# Nanobody mutations at the surface of a cyanobacterial putative endonuclease

## The starting design

The starting design is a nanobody (VHH) directed against a putative restriction endonuclease domain-containing protein from Cyanobacteriota. It has no reliably defined position on the target, so none of its residues can be assigned a contact. Every structure and binding outcome described here comes from computational prediction, not from measurement.

Target sequence, possibly a single domain of the protein: MVASISLNRIEIPAGQRIYLHDIDWQELEQILLELGDKRATRIAYFDGELEIRMPLPEHERAKVLISYLLVVLLEELDLPWESLGSSTFKKESMKAGIEPDDCFYLKNCRAMIRKKRLDLTIDPPPDLAIEVDLTSPTQISAYEALGVPEIWRYKNGKLVIFILADGHYIEVSISPTFPTLPVREGISRLLERSTEMLMSEAIKVFRQEVRQWLK

Starting nanobody sequence: QVQLVESGGGLVQAGGSLRLSCAVSGRTSSIYMYGWFRQAPGKEREFVAGIYANFDKTYVADSAKGRFTISRDNAKNSVYLQMDSLKPEDTALYYCAAARGYLGKGGLTQEGFIYWGQGTQVTVSS

Here is the predicted structure of the unmutated complex.
Amino acid sequence: MVASISLNRIEIPAGQRIYLHDIDWQELEQILLELGDKRATRIAYFDGELEIRMPLPEHERAKVLISYLLVVLLEELDLPWESLGSSTFKKESMKAGIEPDDCFYLKNCRAMIRKKRLDLTIDPPPDLAIEVDLTSPTQISAYEALGVPEIWRYKNGKLVIFILADGHYIEVSISPTFPTLPVREGISRLLERSTEMLMSEAIKVFRQEVRQWLK
Amino acid sequence: QVQLVESGGGLVQAGGSLRLSCAVSGRTSSIYMYGWFRQAPGKEREFVAGIYANFDKTYVADSAKGRFTISRDNAKNSVYLQMDSLKPEDTALYYCAAARGYLGKGGLTQEGFIYWGQGTQVTVSS
């Protein structure tokens, strides 16, 4: 006899995560259905390992700021973009699924117009993901399997950039998406300074810095 | 690898028009921007015009504004430079180039572009 417990009876404290082992694809699909769309948790899945994490509230401000600073950069470059936030990206053939903290479609943005349901057999993965709690092998393996080319990670008050190279992520100092712009340093400086100013003030400062970069 | 092959150069009289073509092959999904550069004898290679690979945003150098138009046809894997109202100072070897990231206006230099064609000669007679 094995006890069964509904997922709605489980609480994951802020900043914590749980792991479910030996979850096949049909079980994953059922778990996602039971969790629903109106939750604060994020999932990661790779090859039978399911992670469910609860974000830290203090990291949510960092995520929002990084996303807004990216949008400022894109708008000053006059580039179109689309964001699907923490949507579930999954692909059965790769036995992988991930819900990023935020995600952006850049060169692929027009493919996502009017999408009501993601299907990674026909839709591309995000061009860029934002992560403020990227710490587990399950998260990393899921991203690698889904082929997300660039991840902007918040770590210790700074921006760290990873790119997918030969199936694995490596840390880089220069974003290949913005290869001539000091994105890592500039956003890291704003993350550090923004602890003593309003987010709206940080955005204005960053916009002026970007305008100087583009001269 | 990405390969770029220019064509359409030649001799034209001042005030005339010429259309350059750049055939693109290889891993085109990795390309974010295309550009045209030119190099006159004894001068540095200079940016002429650029276009994003998946968007209709373009840049044109001040020396070519109102006269040159860059375009692309992704179905044909081709990039074009329409040159109108040509002047003798437009005489140069014209290069097609491609970049693997978004460069922005300040990055439209030869250092920002990774792939290069062999060039096509444009000669404008007075």
């Amino acid at each position: 006899m094995v006890a069964s417990i509904s997922l709605n009876r489980i609480e994951i404290p802020a900043g914590q995560r749980i792991y479910l082992h030996d979850i096949d694809w049909q079980e994953l699909e059922q778990i996602l259905l039971e969790l629903g769309d109106k939750r604060a948790t994020r999932i990661a899945y790779f090859d039978g390992e399911l992670e469910i994490r609860m974000p830290l509230p203090e990291h949510e401000r960092a995520k929002v700021l990084i996303s807004y600073l990216l949008v400022v950069l894109l708008e000053e470059l006059d580039l179109p973009w689309e964001s699907l936030g923490s949507s579930t990206f999954k692909k059965e053939s790769m036995k992988a699924g991930i819900e990023p903290d935020d995600c952006f479609y850049l060169k692929n943005c027009r493919a996502m117009i009017r999408k009501k349901r993601l299907d990674l057999t026909i839709d591309p993965p995000p061009d860029l993901a934002i992560e403020v709690d990227l710490t587990s092998p399950t998260q990393i393996s899921a991203y690698e399997a889904l082929g997300v080319p660039e991840i902007w990670r918040y770590k210790n008050g700074k921006l760290v950039i990873f790119i997918l190279a030969d199936g694995h992520y490596i840390e880089v100092s220069i974003s290949p998406t913005f290869p001539t712009l000091p994105v890592r340093e500039g956003i890291s400086r704003l993350l550090e300074r923004s602890t003593e100013m309003l987010m709206s003030e940080a955005i204005k400062v960053f916009r002026q810095e970007v305008r100087q970069w583009l001269k | 690898q990405v390969q770029l092959v220019e064509s359409g150069g030649g001799l034209v009289q001042a005030g005339g028009s010429l259309r350059l073509s750049c055939a693109v092959s290889g891993r085109t999904s990795s390309i974010y921007m295309y550009g045209w550069f030119r190099q006159a004898p004894g001068k540095e290679r200079e940016f002429v015009a650029g276009i994003y690979a998946n968007f209709d945003k373009t840049y044109v150098a001040d020396s070519a504004k109102g006269r040159f138009t860059i375009s692309r046809d992704n179905a044909k894997n081709s990039v074009y430079l329409q040159m109108d109202s040509l002047k003798p100072e437009d005489t140069a070897l014209y290069y097609c180039a491609a970049a693997r990231g978004y460069l922005g206006k300040g990055g439209l230099t030869q250092e920002g572009f990774i792939y290069w064609g062999q060039g096509t000669q444009v000669t404008v007679s007075s």

Residues are numbered sequentially along each chain, not by an antibody scheme. All mutations are in the binder, and each design is compared with its parent sequence, the best one up to that point.

## CDR1 and CDR2

The first design carries p.Phe55Ser, exchanging an aromatic ring in CDR2 for a small hydroxyl side chain. Phe55 has no established partner. Predicted affinity decreases. The binder's placement remains uncertain, so no contact explains the loss.

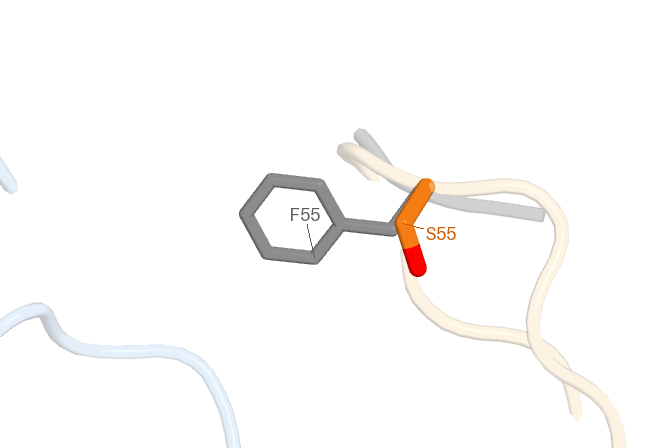
Close-up of p.Phe55Ser with the parent laid onto the new pose, the old side chain gray and the new one orange; target residues, blue in these close-ups, are too distant to be drawn here. Only one of the repeated predictions is pictured each time, with dashes for its possible hydrogen bonds; the text goes by what most predictions agree on, which may be fewer bonds.

The next design combines p.Tyr32Arg in CDR1 with p.Tyr59Ser in CDR2, replacing two tyrosines that have no assigned contacts. It ranks worse than the parent sequence. Removing aromatic rings reduces the surface available for burial, but the complex is too poorly defined to show whether that is the cause.

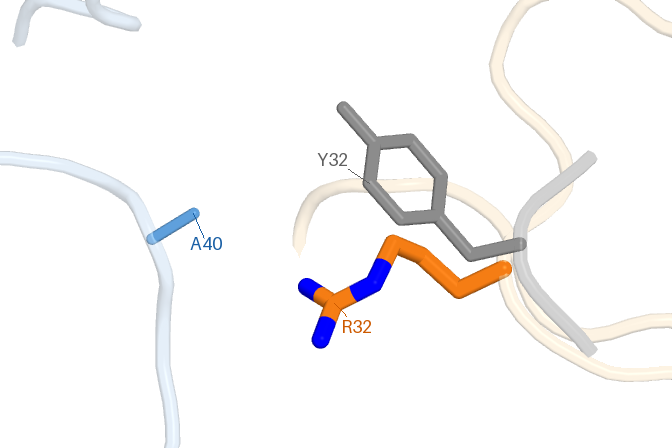
Close-up of p.Tyr32Arg beside target Ala40, with the parent laid onto the new pose.

On its own, p.Tyr59Asn puts a short amide in place of the same CDR2 tyrosine. The predicted effect is negative, and the orientation stays unresolved. Both designs with a small polar residue at position 59 thus fall behind, though only this one isolates the position. Tyr59 is retained.

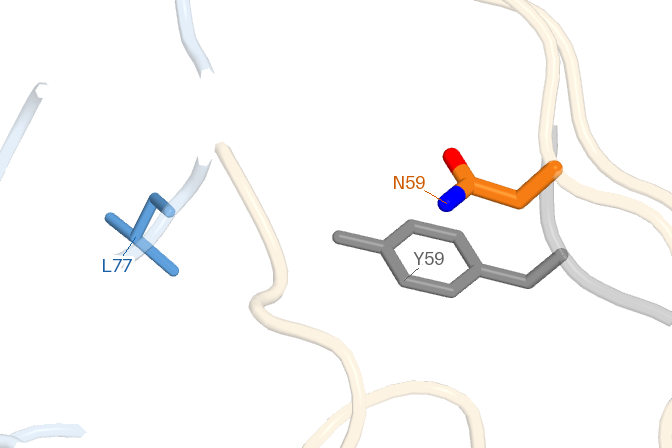
Close-up of p.Tyr59Asn with target Leu77.

## The CDR3 loop

The mutations p.Gly101Arg and p.Gly104Ala add side chains at two CDR3 glycines, neither with a known partner. Predicted affinity is lower. No dependable binding mode emerges. Glycine permits backbone angles that other residues disfavor, so a distorted loop is one possible cause.

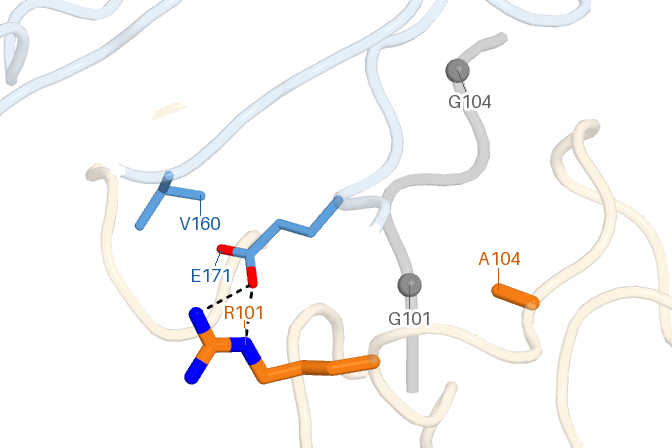
Close-up of p.Gly101Arg and p.Gly104Ala with target Val160 and Glu171, the parent laid onto the new pose.

Nearby, p.Tyr102Trp enlarges an aromatic residue while p.Lys105Tyr replaces a positive charge with another ring. Neither original residue has a defined contact. The pair is predicted to be deleterious. The added aromatic surface does not settle the binder on a site, and the two effects cannot be separated.

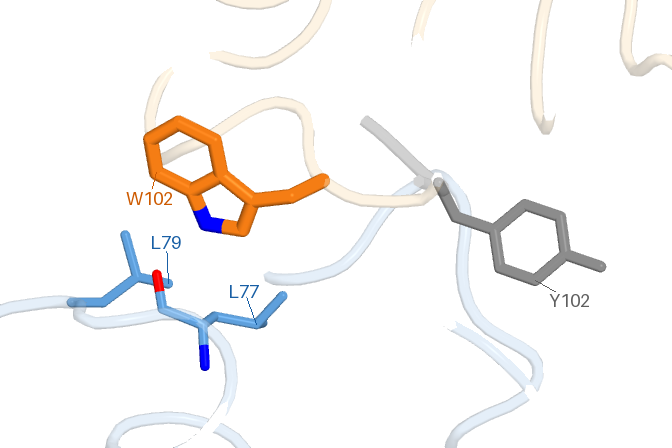
Close-up of p.Tyr102Trp with target Leu77 and Leu79, the parent laid onto the new pose.

Two other CDR3 glycines, also without assigned partners, change in p.Gly106Lys and p.Gly112Asn. Predicted affinity increases, and the binder now takes up a defined position. Binder Lys106 lies against target Lys215, the last residue of that chain, and hydrogen-bonds to its backbone. Binder Asn112 rests on target Thr180. These polar side chains may provide footholds that glycine cannot, or they may restrict a flexible loop. Neither can be credited alone, and both enter the parent sequence.

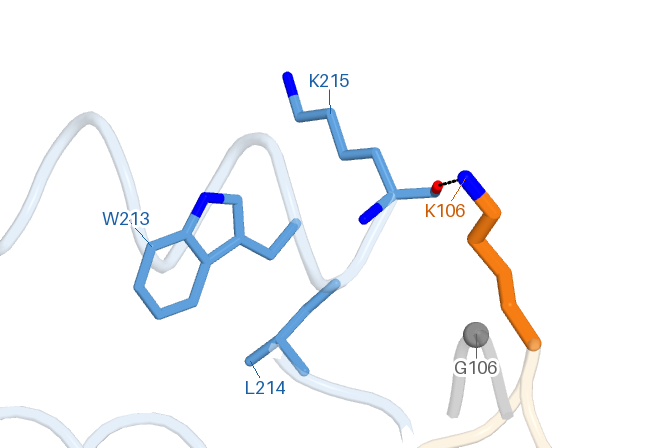
Close-up of p.Gly106Lys with target Trp213, Leu214 and Lys215.

## Around target Lys107 and the Pro176–Thr180 loop

In this parent sequence, binder Tyr32 leans on target Lys107, and binder Gly101 grazes target Pro176, Thr177 and Pro179. The mutations p.Tyr32Glu and p.Gly101His introduce an acid and an imidazole ring at these positions. Predicted affinity falls sharply, and the defined binding mode disappears. Glutamate might seem a natural partner for lysine, but it lacks the flat face that tyrosine can offer a lysine's hydrocarbon stem. Histidine may also be too large for a position so near the target loop.

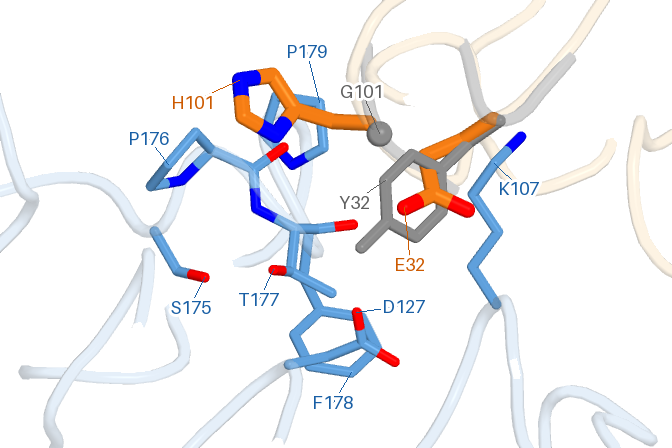
Close-up of p.Gly101His and p.Tyr32Glu laid onto the parent's pose, with target Lys107, Asp127 and Ser175 through Pro179.

The next design pairs p.Leu103Val with p.Asn112Lys. Binder Leu103 contacts target Pro179, and binder Asn112 contacts the adjacent Thr180. This design ranks far worse, and its position on the target becomes uncertain. Valine may be too short to reach the proline ring, while lysine brings length and charge to a site held by a compact, neutral amide. Either could account for the loss.

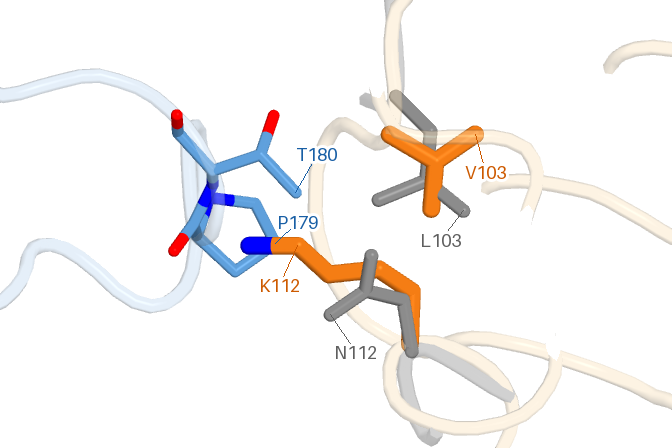
Close-up of p.Asn112Lys and p.Leu103Val laid onto the parent's pose, with target Pro179 and Thr180.

Binder Asn54 sits against target Lys107 and hydrogen-bonds to its backbone. The mutation p.Asn54Trp is made together with p.Gly101Gln, at the glycine that skims the target loop. The predicted effect is strongly negative, with no reliable placement remaining. Tryptophan probably cannot reproduce the close polar contact of asparagine. Every design with a side chain at position 101 has also lost ground, which fits a need for glycine there, although each carries a second mutation.

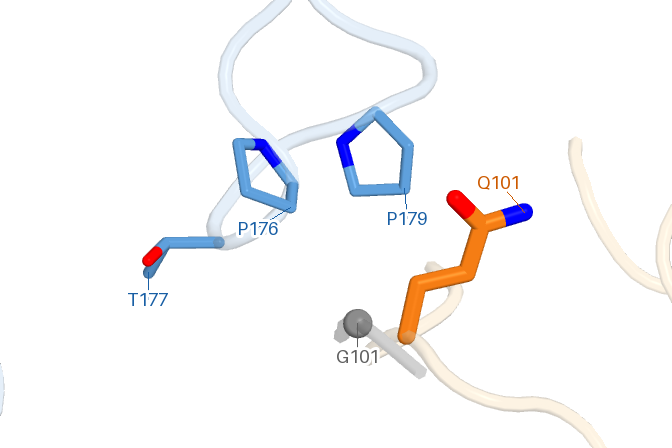
Close-up of p.Gly101Gln with target Pro176, Thr177 and Pro179.

The mutations p.Tyr32Arg and p.Asn54Asp put charges on two binder residues that both touch target Lys107. Predicted affinity is lower, and the binder again lacks a settled orientation. Arginine could repel the lysine. Aspartate keeps the shape of asparagine but cannot donate a hydrogen bond to a backbone carbonyl. Neutral residues may therefore suit this spot better than charged ones.

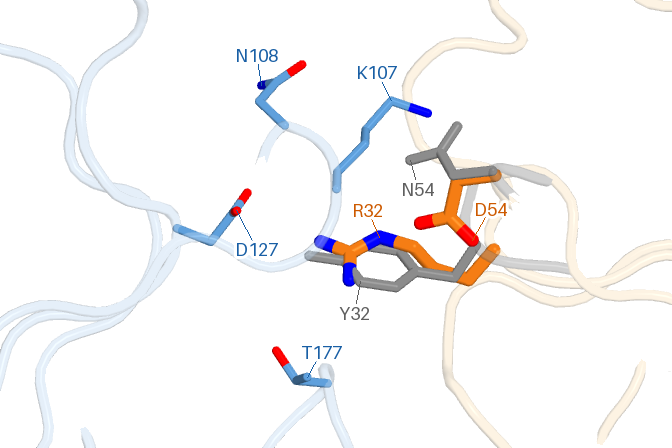
Close-up of p.Tyr32Arg and p.Asn54Asp with target Lys107, Asn108, Asp127 and Thr177.

## The Leu77–Pro80 segment and neighboring contacts

The mutation p.Phe55Ser now recurs in the parent sequence containing Lys106 and Asn112, where binder Phe55 covers target Leu79 and Pro80. This time predicted affinity is much higher. Ser55 keeps only the Pro80 contact, and its neighbors rearrange. Binder Asn54 gains a hydrogen bond to the backbone of target Leu106. Binder Lys57 gives up a hydrogen bond to the backbone of target Leu77 and comes to lie against target Asp78.

The smaller residue probably lets CDR2 seat more favorably. That advantage would apply only once the binder occupies this site, which may explain the opposite result in the starting design. Ser55 is carried forward.

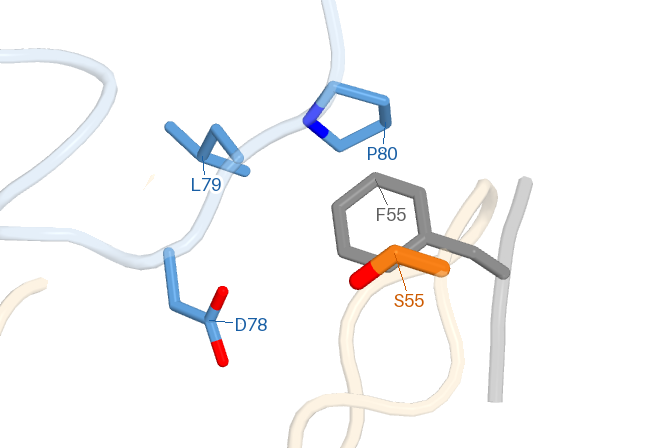
Close-up of p.Phe55Ser with target Asp78, Leu79 and Pro80.

The next mutations are p.Ser30Asn and p.Tyr102Ser. Binder Ser30 only brushes target Lys107. Binder Tyr102 nestles against target Leu79, Thr177 and Phe178, hydrogen-bonds to the backbone of target Lys107, and forms a main-chain hydrogen bond with Thr177. Predicted affinity decreases steeply, and the binding mode is no longer defined. Loss of the ring that bridges these target segments is the likelier cause, though a contribution from Asn30 cannot be excluded.

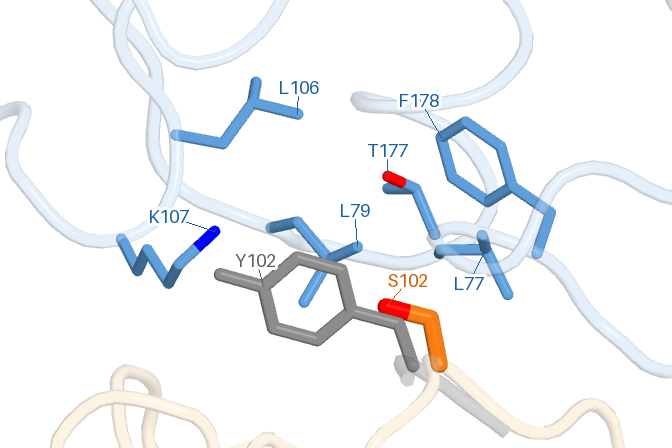
Close-up of p.Tyr102Ser with target Leu77, Leu79, Leu106, Lys107, Thr177 and Phe178.

## Along target Thr177–Thr180

Binder Gly107 makes only glancing contact with target Thr180, and p.Gly107Ala gives it a methyl group. The mutation is predicted to be neutral. Ala107 meets Thr180 more fully, so there appears to be room for a small side chain, but the added contact brings no evident benefit. The parent sequence keeps glycine.

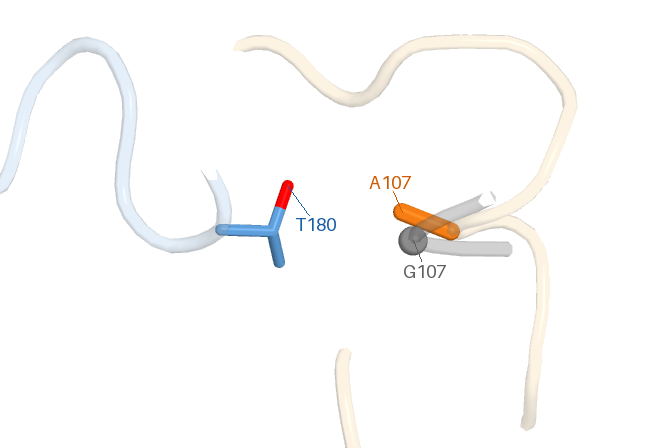
Close-up of p.Gly107Ala with target Thr180.

The mutation p.Tyr34Leu alters a CDR1 residue with no consistent target contact, and the accompanying p.Leu103Met alters the residue resting on target Pro179. This design ranks better. Met103 reaches both Pro179 and Thr180, while Leu34 still has no stable partner on the target. Elsewhere, binder Tyr52 gains a hydrogen bond to the backbone of target Leu77.

A longer, flexible hydrophobic side chain plausibly follows the target loop more closely, consistent with the poor showing of the valine design. Leu34 could also help indirectly by reshaping the binder's loops, so the credit remains unassigned. Both mutations join the parent sequence.

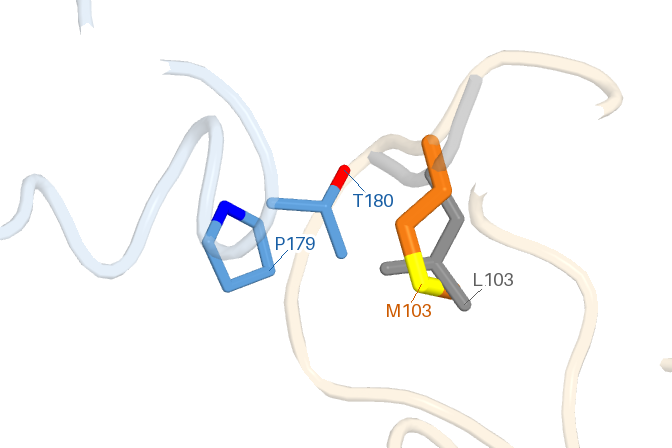
Close-up of p.Leu103Met with target Pro179 and Thr180.

The pair p.Ser29Glu and p.Asn112Arg introduces charges where binder Ser29 lightly touches target Lys107 and binder Asn112 lies against target Thr180. The combination is predicted to be deleterious. Glu29 stays marginal to the lysine and forms no salt bridge, and Arg112 retains the threonine contact. These contacts do not explain the decline. Together with the Lys112 design, it suggests that long cationic residues suit position 112 poorly, although neither is tested alone.

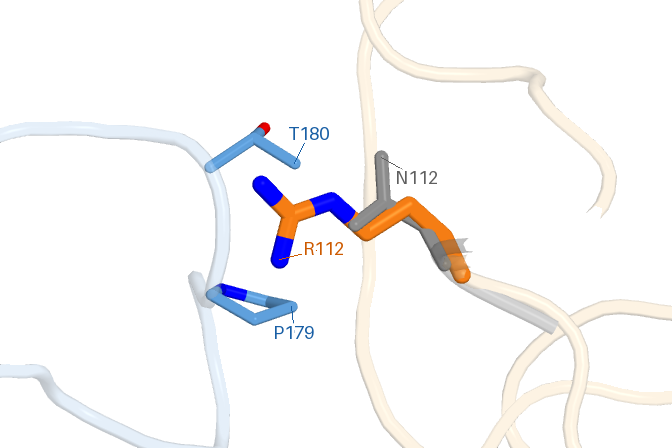
Close-up of p.Asn112Arg with target Pro179 and Thr180.

In the current parent sequence, binder Tyr102 fits among target Leu79, Leu106 and Thr177 and keeps its main-chain hydrogen bond with Thr177. The single mutation p.Tyr102Ala trims it to a methyl group. Predicted affinity is far lower. Ala102 preserves the main-chain bond and the Leu79 contact. Binder Tyr32 picks up contacts with target Leu79, Leu106 and Thr177, while binder Asn54 no longer lies against target Lys107. Tyr32 appears to move toward the vacated space without compensating. This design isolates the Tyr102 side chain as a major contributor to predicted affinity.

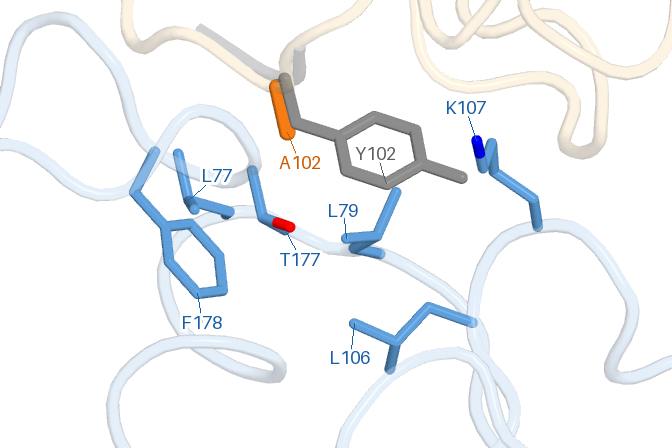
Close-up of p.Tyr102Ala with target Leu77, Leu79, Leu106, Lys107, Thr177 and Phe178.

## The resulting complex

The best design overall carries p.Tyr34Leu, p.Phe55Ser, p.Leu103Met, p.Gly106Lys and p.Gly112Asn. It ranks far better than the starting design, and its interface is predicted with moderate confidence. The earlier contact between binder Lys106 and target Lys215 does not feature in this interface.

Final nanobody sequence: QVQLVESGGGLVQAGGSLRLSCAVSGRTSSIYMLGWFRQAPGKEREFVAGIYANSDKTYVADSAKGRFTISRDNAKNSVYLQMDSLKPEDTALYYCAAARGYMGKKGLTQENFIYWGQGTQVTVSS

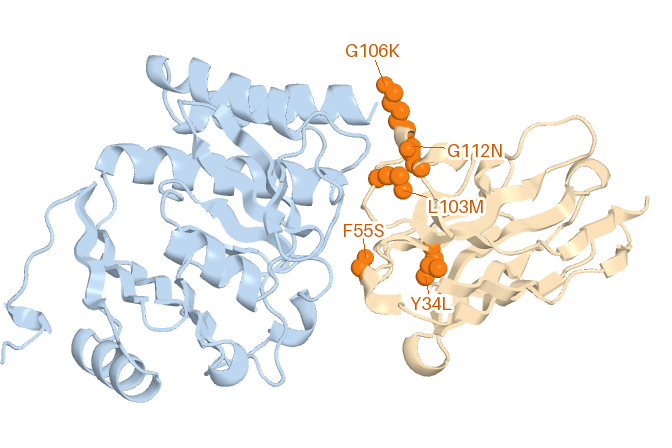
The whole final complex, with the target pale blue, the binder pale orange and side chains that differ from the start shown as orange spheres.

## What this target wants from a binder

The predictions favor a binder that spans three mostly loop segments of the target: Leu77–Pro80, Leu106–Lys107 and Thr177–Thr180. The central anchor is binder Tyr102, with its ring among target Leu79, Leu106 and Thr177 and its main chain bonded to Thr177. Beside it, they favor a long hydrophobic residue at binder position 103, over target Pro179 and Thr180, and a compact amide at position 112, though both preferences rest on paired mutations.

In CDR2, a small serine at position 55 is preferred against target Pro80 once the binder occupies this site. Binder Tyr52 and Asn54 hydrogen-bond to the backbone of target Leu77 and Leu106, respectively, and binder Lys57 forms a salt bridge with target Asp78. Target Lys107 is met by the neutral binder residues Tyr32 and Asn54.

The clearest change to avoid is shrinking Tyr102. With less certainty, the predictions also disfavor side chains at binder position 101, valine at 103, long positive residues at 112, bulk at 54, and new charges around target Lys107.